# Substitutions in a minibinder against a DUF1987 domain-containing protein

The target is a DUF1987 domain-containing protein from Bacteroidota.

Target sequence: MSDLKTSEKLVIEPTFTTPEIIFDPSNNRFFIGGNSYPENSLKFYSPVLAWLEQFVQRHTPRPEPLVLEVKLEYFNTSTAKVLLDLFRHFEALHEKGQPVQIRWVYLQEDTEMEDAGLDYQAAVKVPFELVPINDPEA

Starting binder sequence: NMTREERKEYKEKELSELFGIEEPDEIKIMSDLIDKFLDKFGGRSNDYILKRLAVHLGVALEKYAKAQ

Computed backbone of the complex, before any changes:
């Protein structure tokens, strides 16, 4: 019999072309980082979006903020559309009463990443913070 | 100038397939946004333009769908 807790988190290890993804509600850890230019974006992201859909359906709001950290070094056009869809799931959590914040972490000299962050900040209806850093390990 | 128009149609068809667009009004929204972005960002890489366009087009089409 499967343990419901063994299916409560999503962990995907990074590759050279796909990001690390950690969605761990028990530890309040939500993270996407690394590089995202999968050969087939639908194939890579479909289980991620499916997991989020179920999480939104089953989640009971709590007072602690749910913070998604996005720390991508690069992403391609197909990822750009997927990220919007992904952020819409976090908006749905917020609409259910869960405090939500998104942090867009990028190297401060990476003006293309900054411009992308500004686009998402304008497009999403939850707090969306642009977080420039000097050191990729920060 | 049919060759240029054929190339534009092919490029727009590829972008339409990315977003699943077949509605004529939505195609016009996409075409107008492509023209606007090329005018504003034509000196930037195609990758930069397309990433920015993907977000703006997604939002515009969501607003259109809600208005229907």
């Amino acid at each position: 019999m499967s343990d419901l807790k063994t299916s409560e988190k999503l962990v995907i290890e990074p590759t050279f072309t796909t990001p690390e993804i950690i969605f761990d509600p028990s530890n309040n850890r939500f993270f996407i980082g690394g590089n995202s230019y999968p050969e087939n974006s639908l194939k890579f992201y479909s289980p991620v979006l499916a997991w989020l859909e179920q999480f939104v359906q089953r989640h009971t709001p709590r007072p602690e903020p749910l913070v998604l950290e996005v720390k991508l070094e690069y992403f391609n056009t197909s990822t750009a559309k997927v990220l919007l869809d992904l952020f819409r799931h976090f908006e749905a959590l917020h609409e259910k009463g869960q405090p939500v914040q998104i942090r867009w972490v990028y190297l401060q000299e990476d003006t293309e990443m900054e411009d992308a962050g500004l686009d998402y900040q304008a497009a999403v209806k939850v707090p969306f913070e642009l977080v420039p850093i000097n050191d990729p390990e920060a | 100038n049919m060759t240029r128009e054929e190339r534009k149609e092919y490029k727009e068809k590829e972008l339409s397939e990315l977003f699943g667009i077949e509605e004529p009004d939505e195609i016009k929204i996409m075409s107008d946004l492509i023209d606007k972005f090329l005018d504003k960002f034509g000196g930037r890489s195609n990758d930069y333009i397309l990433k920015r366009l993907a977000v703006h087009l997604g939002v515009a089409l969501e607003k259109y769908a809600k208005a229907q």

All structures and changes in binding described here are computed predictions, and none comes from an experiment.

## Step 1: R52→H

Predicted binding is reduced by R52→H, in the binder's third helix. Histidine is shorter than arginine and mostly neutral, so the position gives up both reach and charge. Neither this variant nor the starting design can be placed reliably on the target, which leaves no contacts to compare. The starting design remains the baseline.

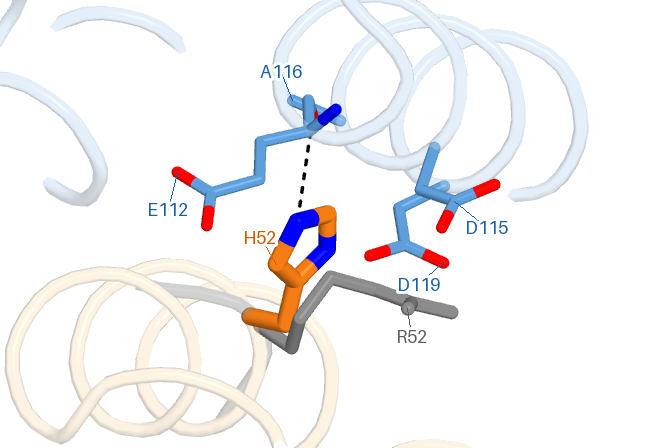
The binder's R52→H substitution, with the old side chain in gray, the new one in orange, and target residues E112, D115, A116 and D119 in blue. In every panel, a dashed line is a polar contact in that particular model; only those that persist from model to model count as bonds in the text.

## Step 2: R44→A/L50→I

With R44→A/L50→I, the modelled interface deteriorates. The first substitution strips a long, basic side chain from a binder loop, and the second puts a β-branched residue, less suited to a helix than leucine, into helix 3. The binding geometry remains uncertain, and the two effects cannot be separated. Neither substitution is kept.

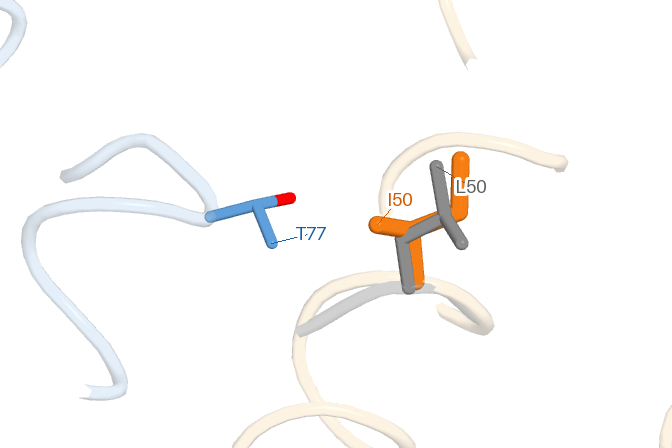
L50→I on the binder, shown with target T77.

## Step 3: Y48→M

Y48→M, in binder helix 3, reduces predicted binding. A flexible thioether replaces an aromatic ring and its hydrogen-bonding hydroxyl. Either feature of tyrosine could matter, but without a dependable model of the complex the cause stays open. The baseline keeps Y48.

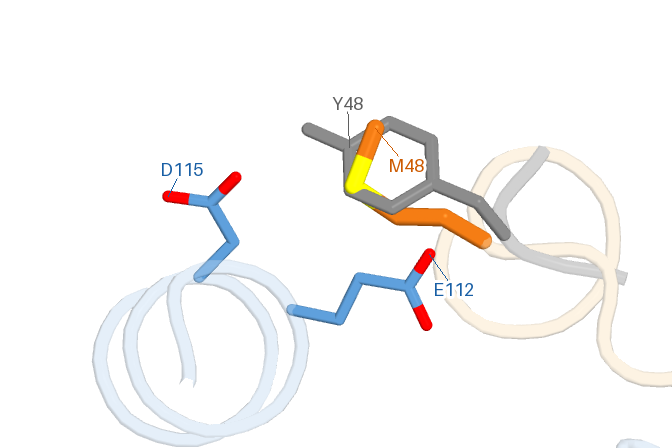
Y48→M on the binder, with target E112 and D115.

## Step 4: R52→T

Predicted binding is reduced when the binder takes R52→T. Threonine is small, neutral and β-branched. Like histidine, it lacks arginine's long, positively charged arm, which suggests a shared reason for the two losses, although no trustworthy contacts confirm it. Arginine stays.

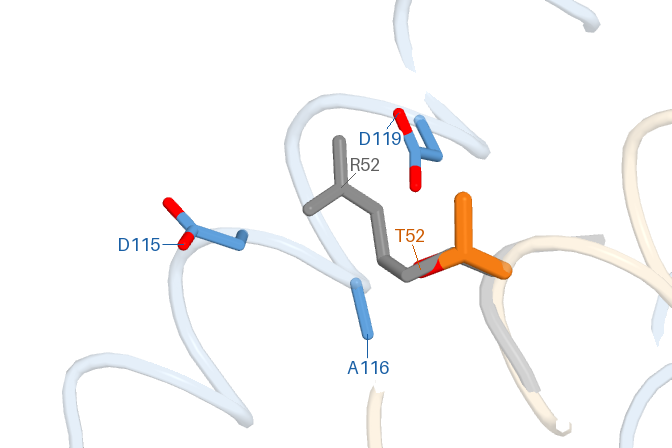
R52→T on the binder, with target D115, A116 and D119.

## Step 5: K51→L/H56→F

The modelled interface deteriorates under K51→L/H56→F. Two polar side chains on binder helix 3 become hydrophobic, removing a positive charge and the capacity of both to form hydrogen bonds. The added nonpolar surface does not settle the binder into a definite position, and the pair is dropped.

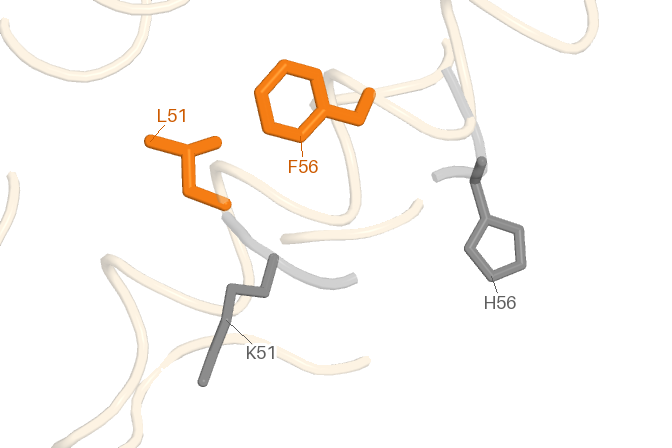
K51→L/H56→F, with the old binder overlaid on the new pose and no target residue near enough to draw.

## Step 6: H56→Y/E62→W

H56→Y/E62→W reduces predicted binding and is not retained. Both positions on binder helix 3 receive larger, aromatic side chains, and position 62 loses its negative charge. Such rings generally need a complementary surface to lie against. The binder's placement is too uncertain to show whether bulk or charge is responsible.

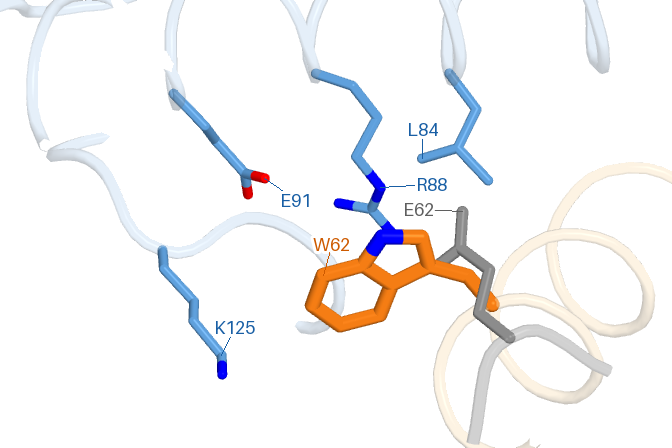
E62→W on the binder, with target L84, R88, E91 and K125.

## Step 7: K51→M

With K51→M alone, predicted binding is reduced. Methionine preserves much of lysine's long, unbranched shape on binder helix 3 but has no terminal amine. The charged, hydrogen-bonding tip may therefore be useful, an inference from chemistry alone because the complex is still poorly defined. The baseline retains lysine.

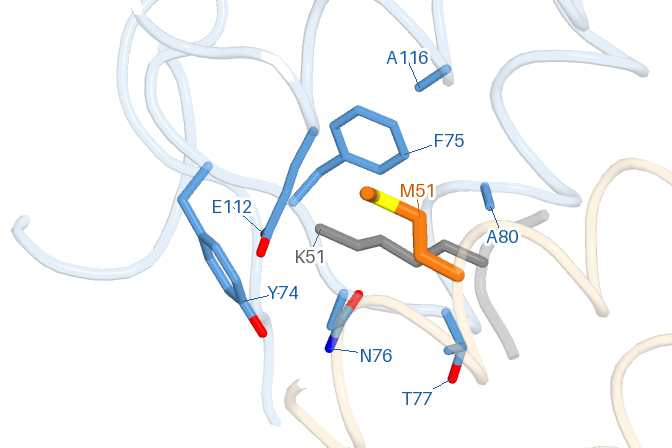
K51→M on the binder, with target Y74, F75, N76, T77, A80, E112 and A116.

## Step 8: R52→Y

The modelled interface deteriorates with R52→Y, and the baseline stands. Tyrosine offers this binder position size and a hydroxyl, but no positive charge. No firm contacts are available, yet losses with residues as different as histidine, threonine and tyrosine point toward a role for arginine's guanidinium group.

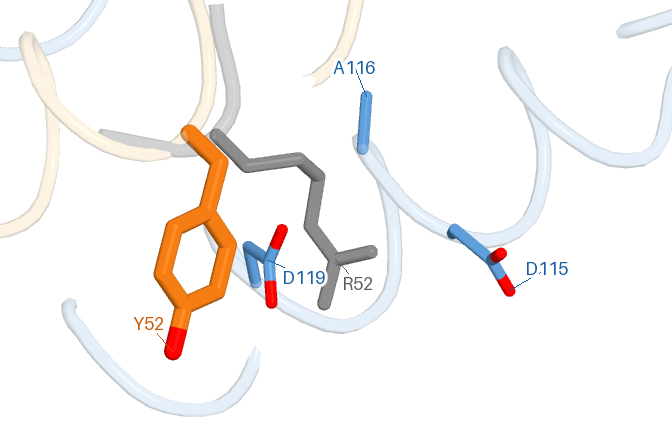
R52→Y on the binder, with target D115, A116 and D119.

## Step 9: Y48→H/R52→H

Predicted binding is reduced by Y48→H/R52→H, which places two histidines about a turn apart on binder helix 3. The variant has no well-defined position on the target and is set aside. Since R52→H is unfavorable by itself, the result says little about histidine at position 48.

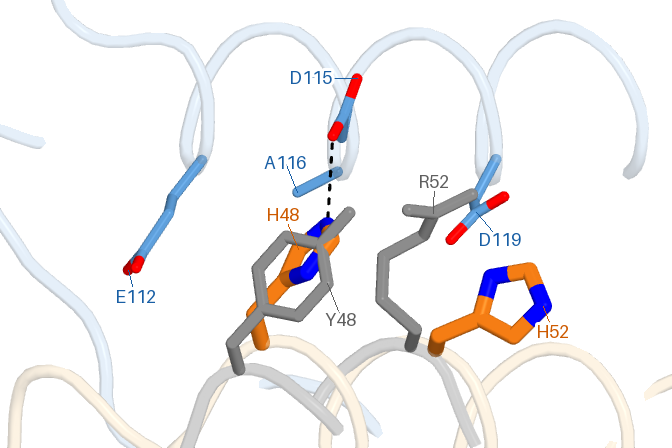
Y48→H/R52→H on the binder, with target E112, D115, A116 and D119.

## Step 10: F19→D

F19→D, in the binder's first helix, reduces predicted binding. A large hydrophobic ring gives way to a short carboxylate that is costly to bury. This could disturb packing within the binder or against the target, and the uncertain models cannot distinguish the two. Phenylalanine is retained.

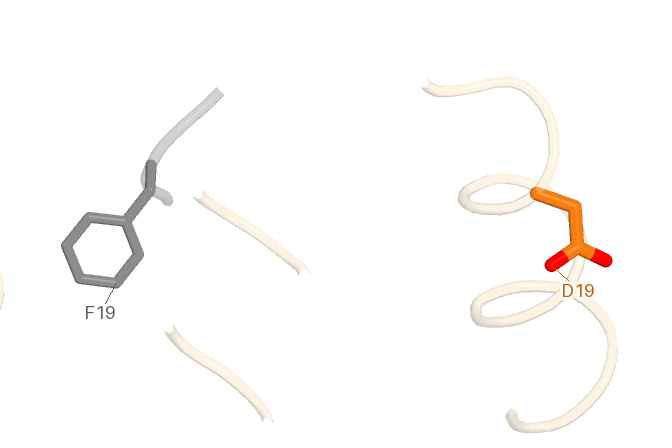
F19→D, with the old binder superimposed on the new pose and no target residue within drawing range.

## Step 11: K51→R/E62→V

Under K51→R/E62→V, the modelled interface deteriorates. On binder helix 3, arginine conserves the charge at position 51 in a broader group, while valine removes the acid at position 62 and is less favorable in a helix. No reliable contacts assign the loss to either, and both are discarded.

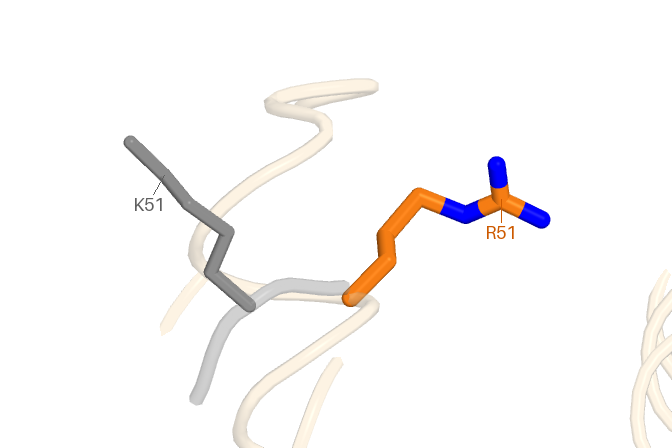
K51→R, with the old binder laid over the new pose and no target residue close enough to show.

## Step 12: D47→T/Y48→F

D47→T/Y48→F reduces predicted binding. These neighbors near the beginning of binder helix 3 lose a carboxylate and a phenolic hydroxyl, respectively, while position 47 stays short and position 48 stays aromatic. The arrangement of the complex is too doubtful to explain the result. The starting design is still the baseline.

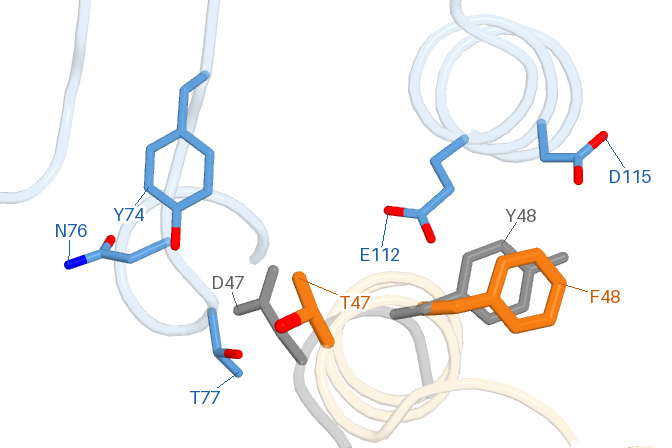
D47→T/Y48→F on the binder, with target Y74, N76, T77, E112 and D115.

## Step 13: D47→E

Predicted binding is greatly improved by D47→E. The binder, which has no dependable placement with aspartate, now adopts a defined position in which its E47 hydrogen-bonds to target Y74 and also rests against that residue.

Glutamate has the same charge as aspartate and one more methylene group. The extra reach plausibly lets the carboxylate meet the tyrosine while the aliphatic stem supplies packing. Glutamate's greater preference for helices may also help. This variant becomes the baseline.

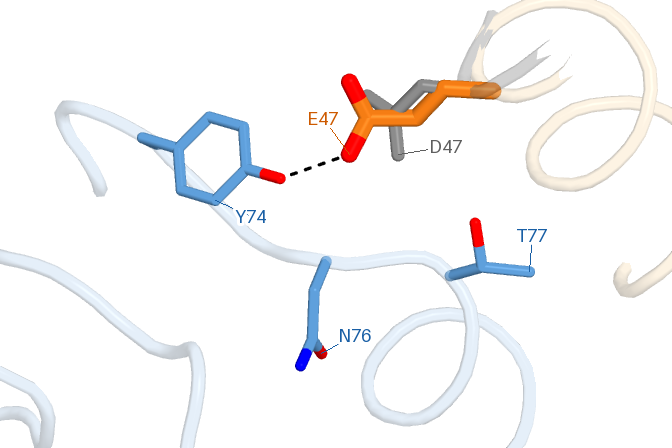
D47→E on the binder, with target Y74, N76 and T77.

## Step 14: L50→F

The modelled interface improves markedly with L50→F, one turn further along binder helix 3. Leucine and phenylalanine both lie against target T77, but the ring offers a broader, flatter face to that small side chain.

Contacts also change elsewhere. Binder L18, on helix 1, gains packing against target T77, S78 and K81, while binder V59 loses its packing against target A123. The larger residue appears to adjust how the binder sits, drawing helix 1 further into the interface. F50 joins E47 in the baseline.

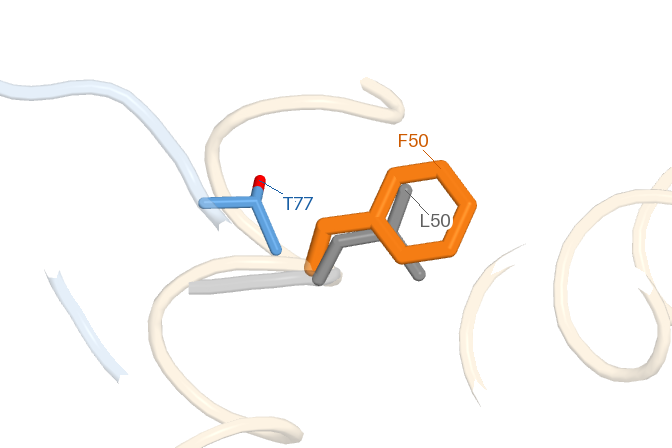
L50→F on the binder, shown with target T77.

## Step 15: Y48→F

Y48→F, now made alone, sharply reduces predicted binding. In the baseline, binder Y48 lies against target E112 and D115 and forms a hydrogen bond to D115. With phenylalanine, the binder no longer has a reliable placement.

The two residues differ only by a hydroxyl, so that hydrogen bond is the likely explanation. Tyrosine gives an acidic surface a donor as well as a ring, which neither phenylalanine nor the earlier methionine can do. Y48 stays.

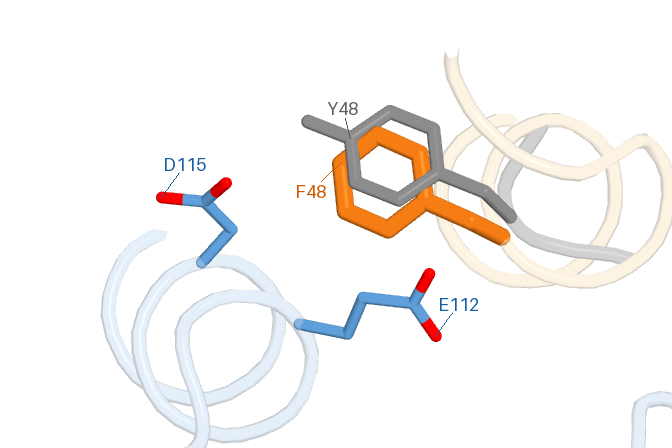
Y48→F on the binder, with target E112 and D115.

## Step 16: F19→E/E47→I

With F19→E/E47→I, the modelled interface deteriorates severely. Beforehand, binder F19 rests against target K81, and binder E47 makes its hydrogen bond and packing contact with target Y74. Afterward, the complex is ill defined.

An isoleucine side chain cannot form that hydrogen bond. Glutamate at position 19 might in principle pair with the target's lysine, but it would cover the lysine's hydrocarbon stem less well than a ring does. Either substitution could account for the loss, and neither is kept.

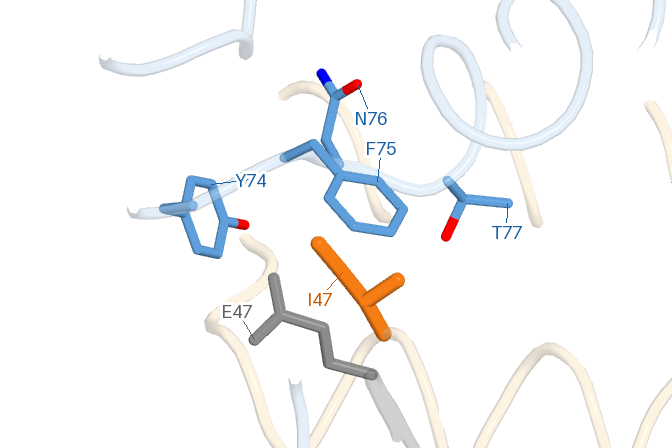
E47→I on the binder, with target Y74, F75, N76 and T77.

## Step 17: E12→I

Predicted binding is essentially unchanged by E12→I, in binder helix 1. Neither glutamate nor isoleucine makes a persistent contact with the target, which probably explains why exchanging a charged side chain for a hydrophobic one matters so little here. The baseline keeps E12.

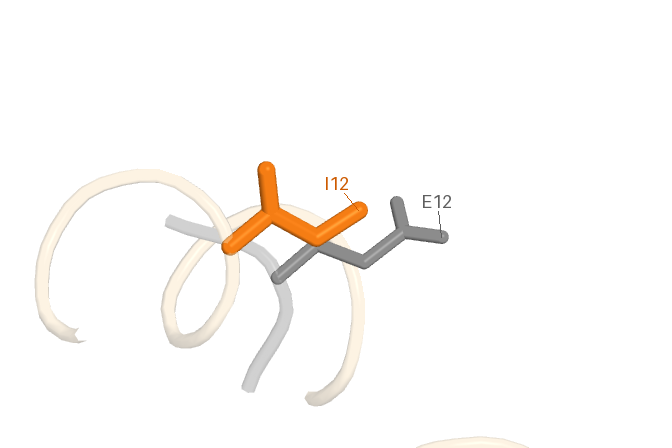
E12→I on the binder, with no target residue near enough to draw.

## Step 18: F19→E/V59→Y

F19→E/V59→Y greatly reduces predicted binding. In the baseline, binder F19 meets target K81, while V59 on binder helix 3 only grazes target L84, R88 and A123. The variant loses its defined position on the target.

Tyrosine may be too large for the space around valine. However, F19→E is also present in step 16 and could underlie both losses, so the effect of tyrosine itself is unresolved. The pair is dropped.

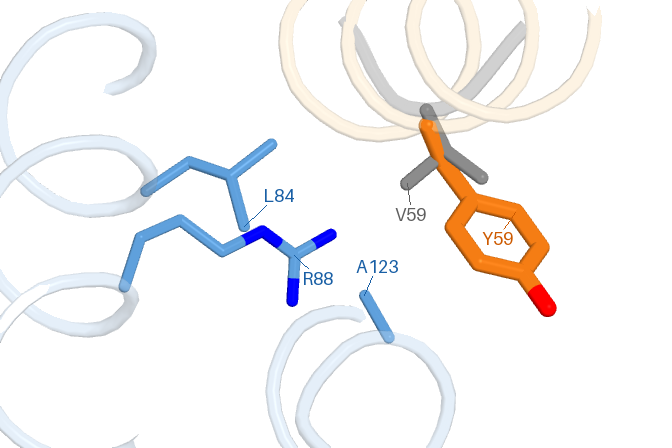
V59→Y on the binder, with target L84, R88 and A123.

## Step 19: K11→L/I27→K

The modelled interface improves with K11→L/I27→K, in binder helices 1 and 2, respectively. Neither position holds a lasting contact with the target before or after. Elsewhere, binder V59 regains its packing against target A123, and binder L18 gives up its packing against target T77.

The contacts offer no direct explanation. A subtle change in how the binder's helices fit together is possible, but neither substitution can be credited alone. Both are carried forward.

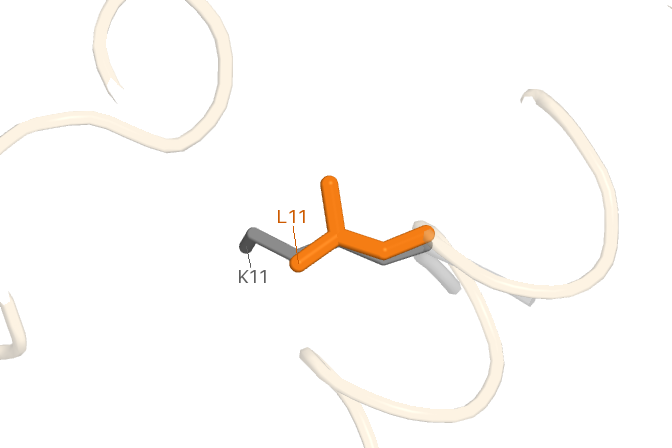
K11→L on the binder, with no target residue close enough to show.

## The resulting design

The best design overall carries K11→L/I27→K/D47→E/L50→F. Its predicted binding is greatly improved over the start, and its interface is modelled with confidence.

Final binder sequence: NMTREERKEYLEKELSELFGIEEPDEKKIMSDLIDKFLDKFGGRSNEYIFKRLAVHLGVALEKYAKAQ

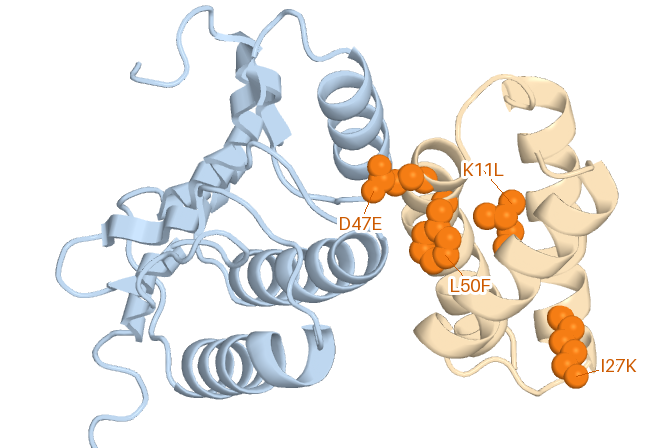
The whole final complex, with the target in pale blue, the binder in pale orange, and the side chains changed by K11→L/I27→K/D47→E/L50→F as orange spheres.

## What this target wants from a binder

The predictions favor an interface carried mainly by binder helix 3. Along the target's loop from Y74 to N76 and the adjoining T77, side-chain length and shape appear decisive. Binder position 47 is better served by glutamate than by aspartate opposite target Y74, and position 50 by phenylalanine than by leucine against target T77. Binder K51 hydrogen-bonds to the backbone of target F75 and lies along F75 and N76, which in hindsight suggests why methionine is a poor replacement.

The target's acidic patch favors hydrogen-bond donors and positive charge. Binder Y48 supplies a hydroxyl to target D115, binder R52 forms salt bridges with target D115 and D119, binder R44 pairs with target E112, and binder H56 hydrogen-bonds to target D119. The case is strongest for tyrosine at 48 and arginine at 52, since positions 44 and 56 are only changed alongside others.

Nonpolar side chains supply much of the remaining modelled contact. Binder L18 covers target S78 and K81, with binder F19 also against K81. Binder A54 meets target A80, binder V55 meets target D119 and Y120, and binder V59 meets target A123. Farther along the helix, binder E62 forms a salt bridge with target R88, so an acid seems suitable there. Binder K66 sits near the like charge of target K125, a possible liability that remains untested.

The predictions argue against removing the hydroxyl at binder position 48 or the positive charges at 51 and 52, against an acid at 19 and, less certainly, against a bulky ring at 59. They favor preserving the polar contacts and the nonpolar packing around them, with glutamate at 47 and phenylalanine at 50 fitted against the target's Y74 and T77.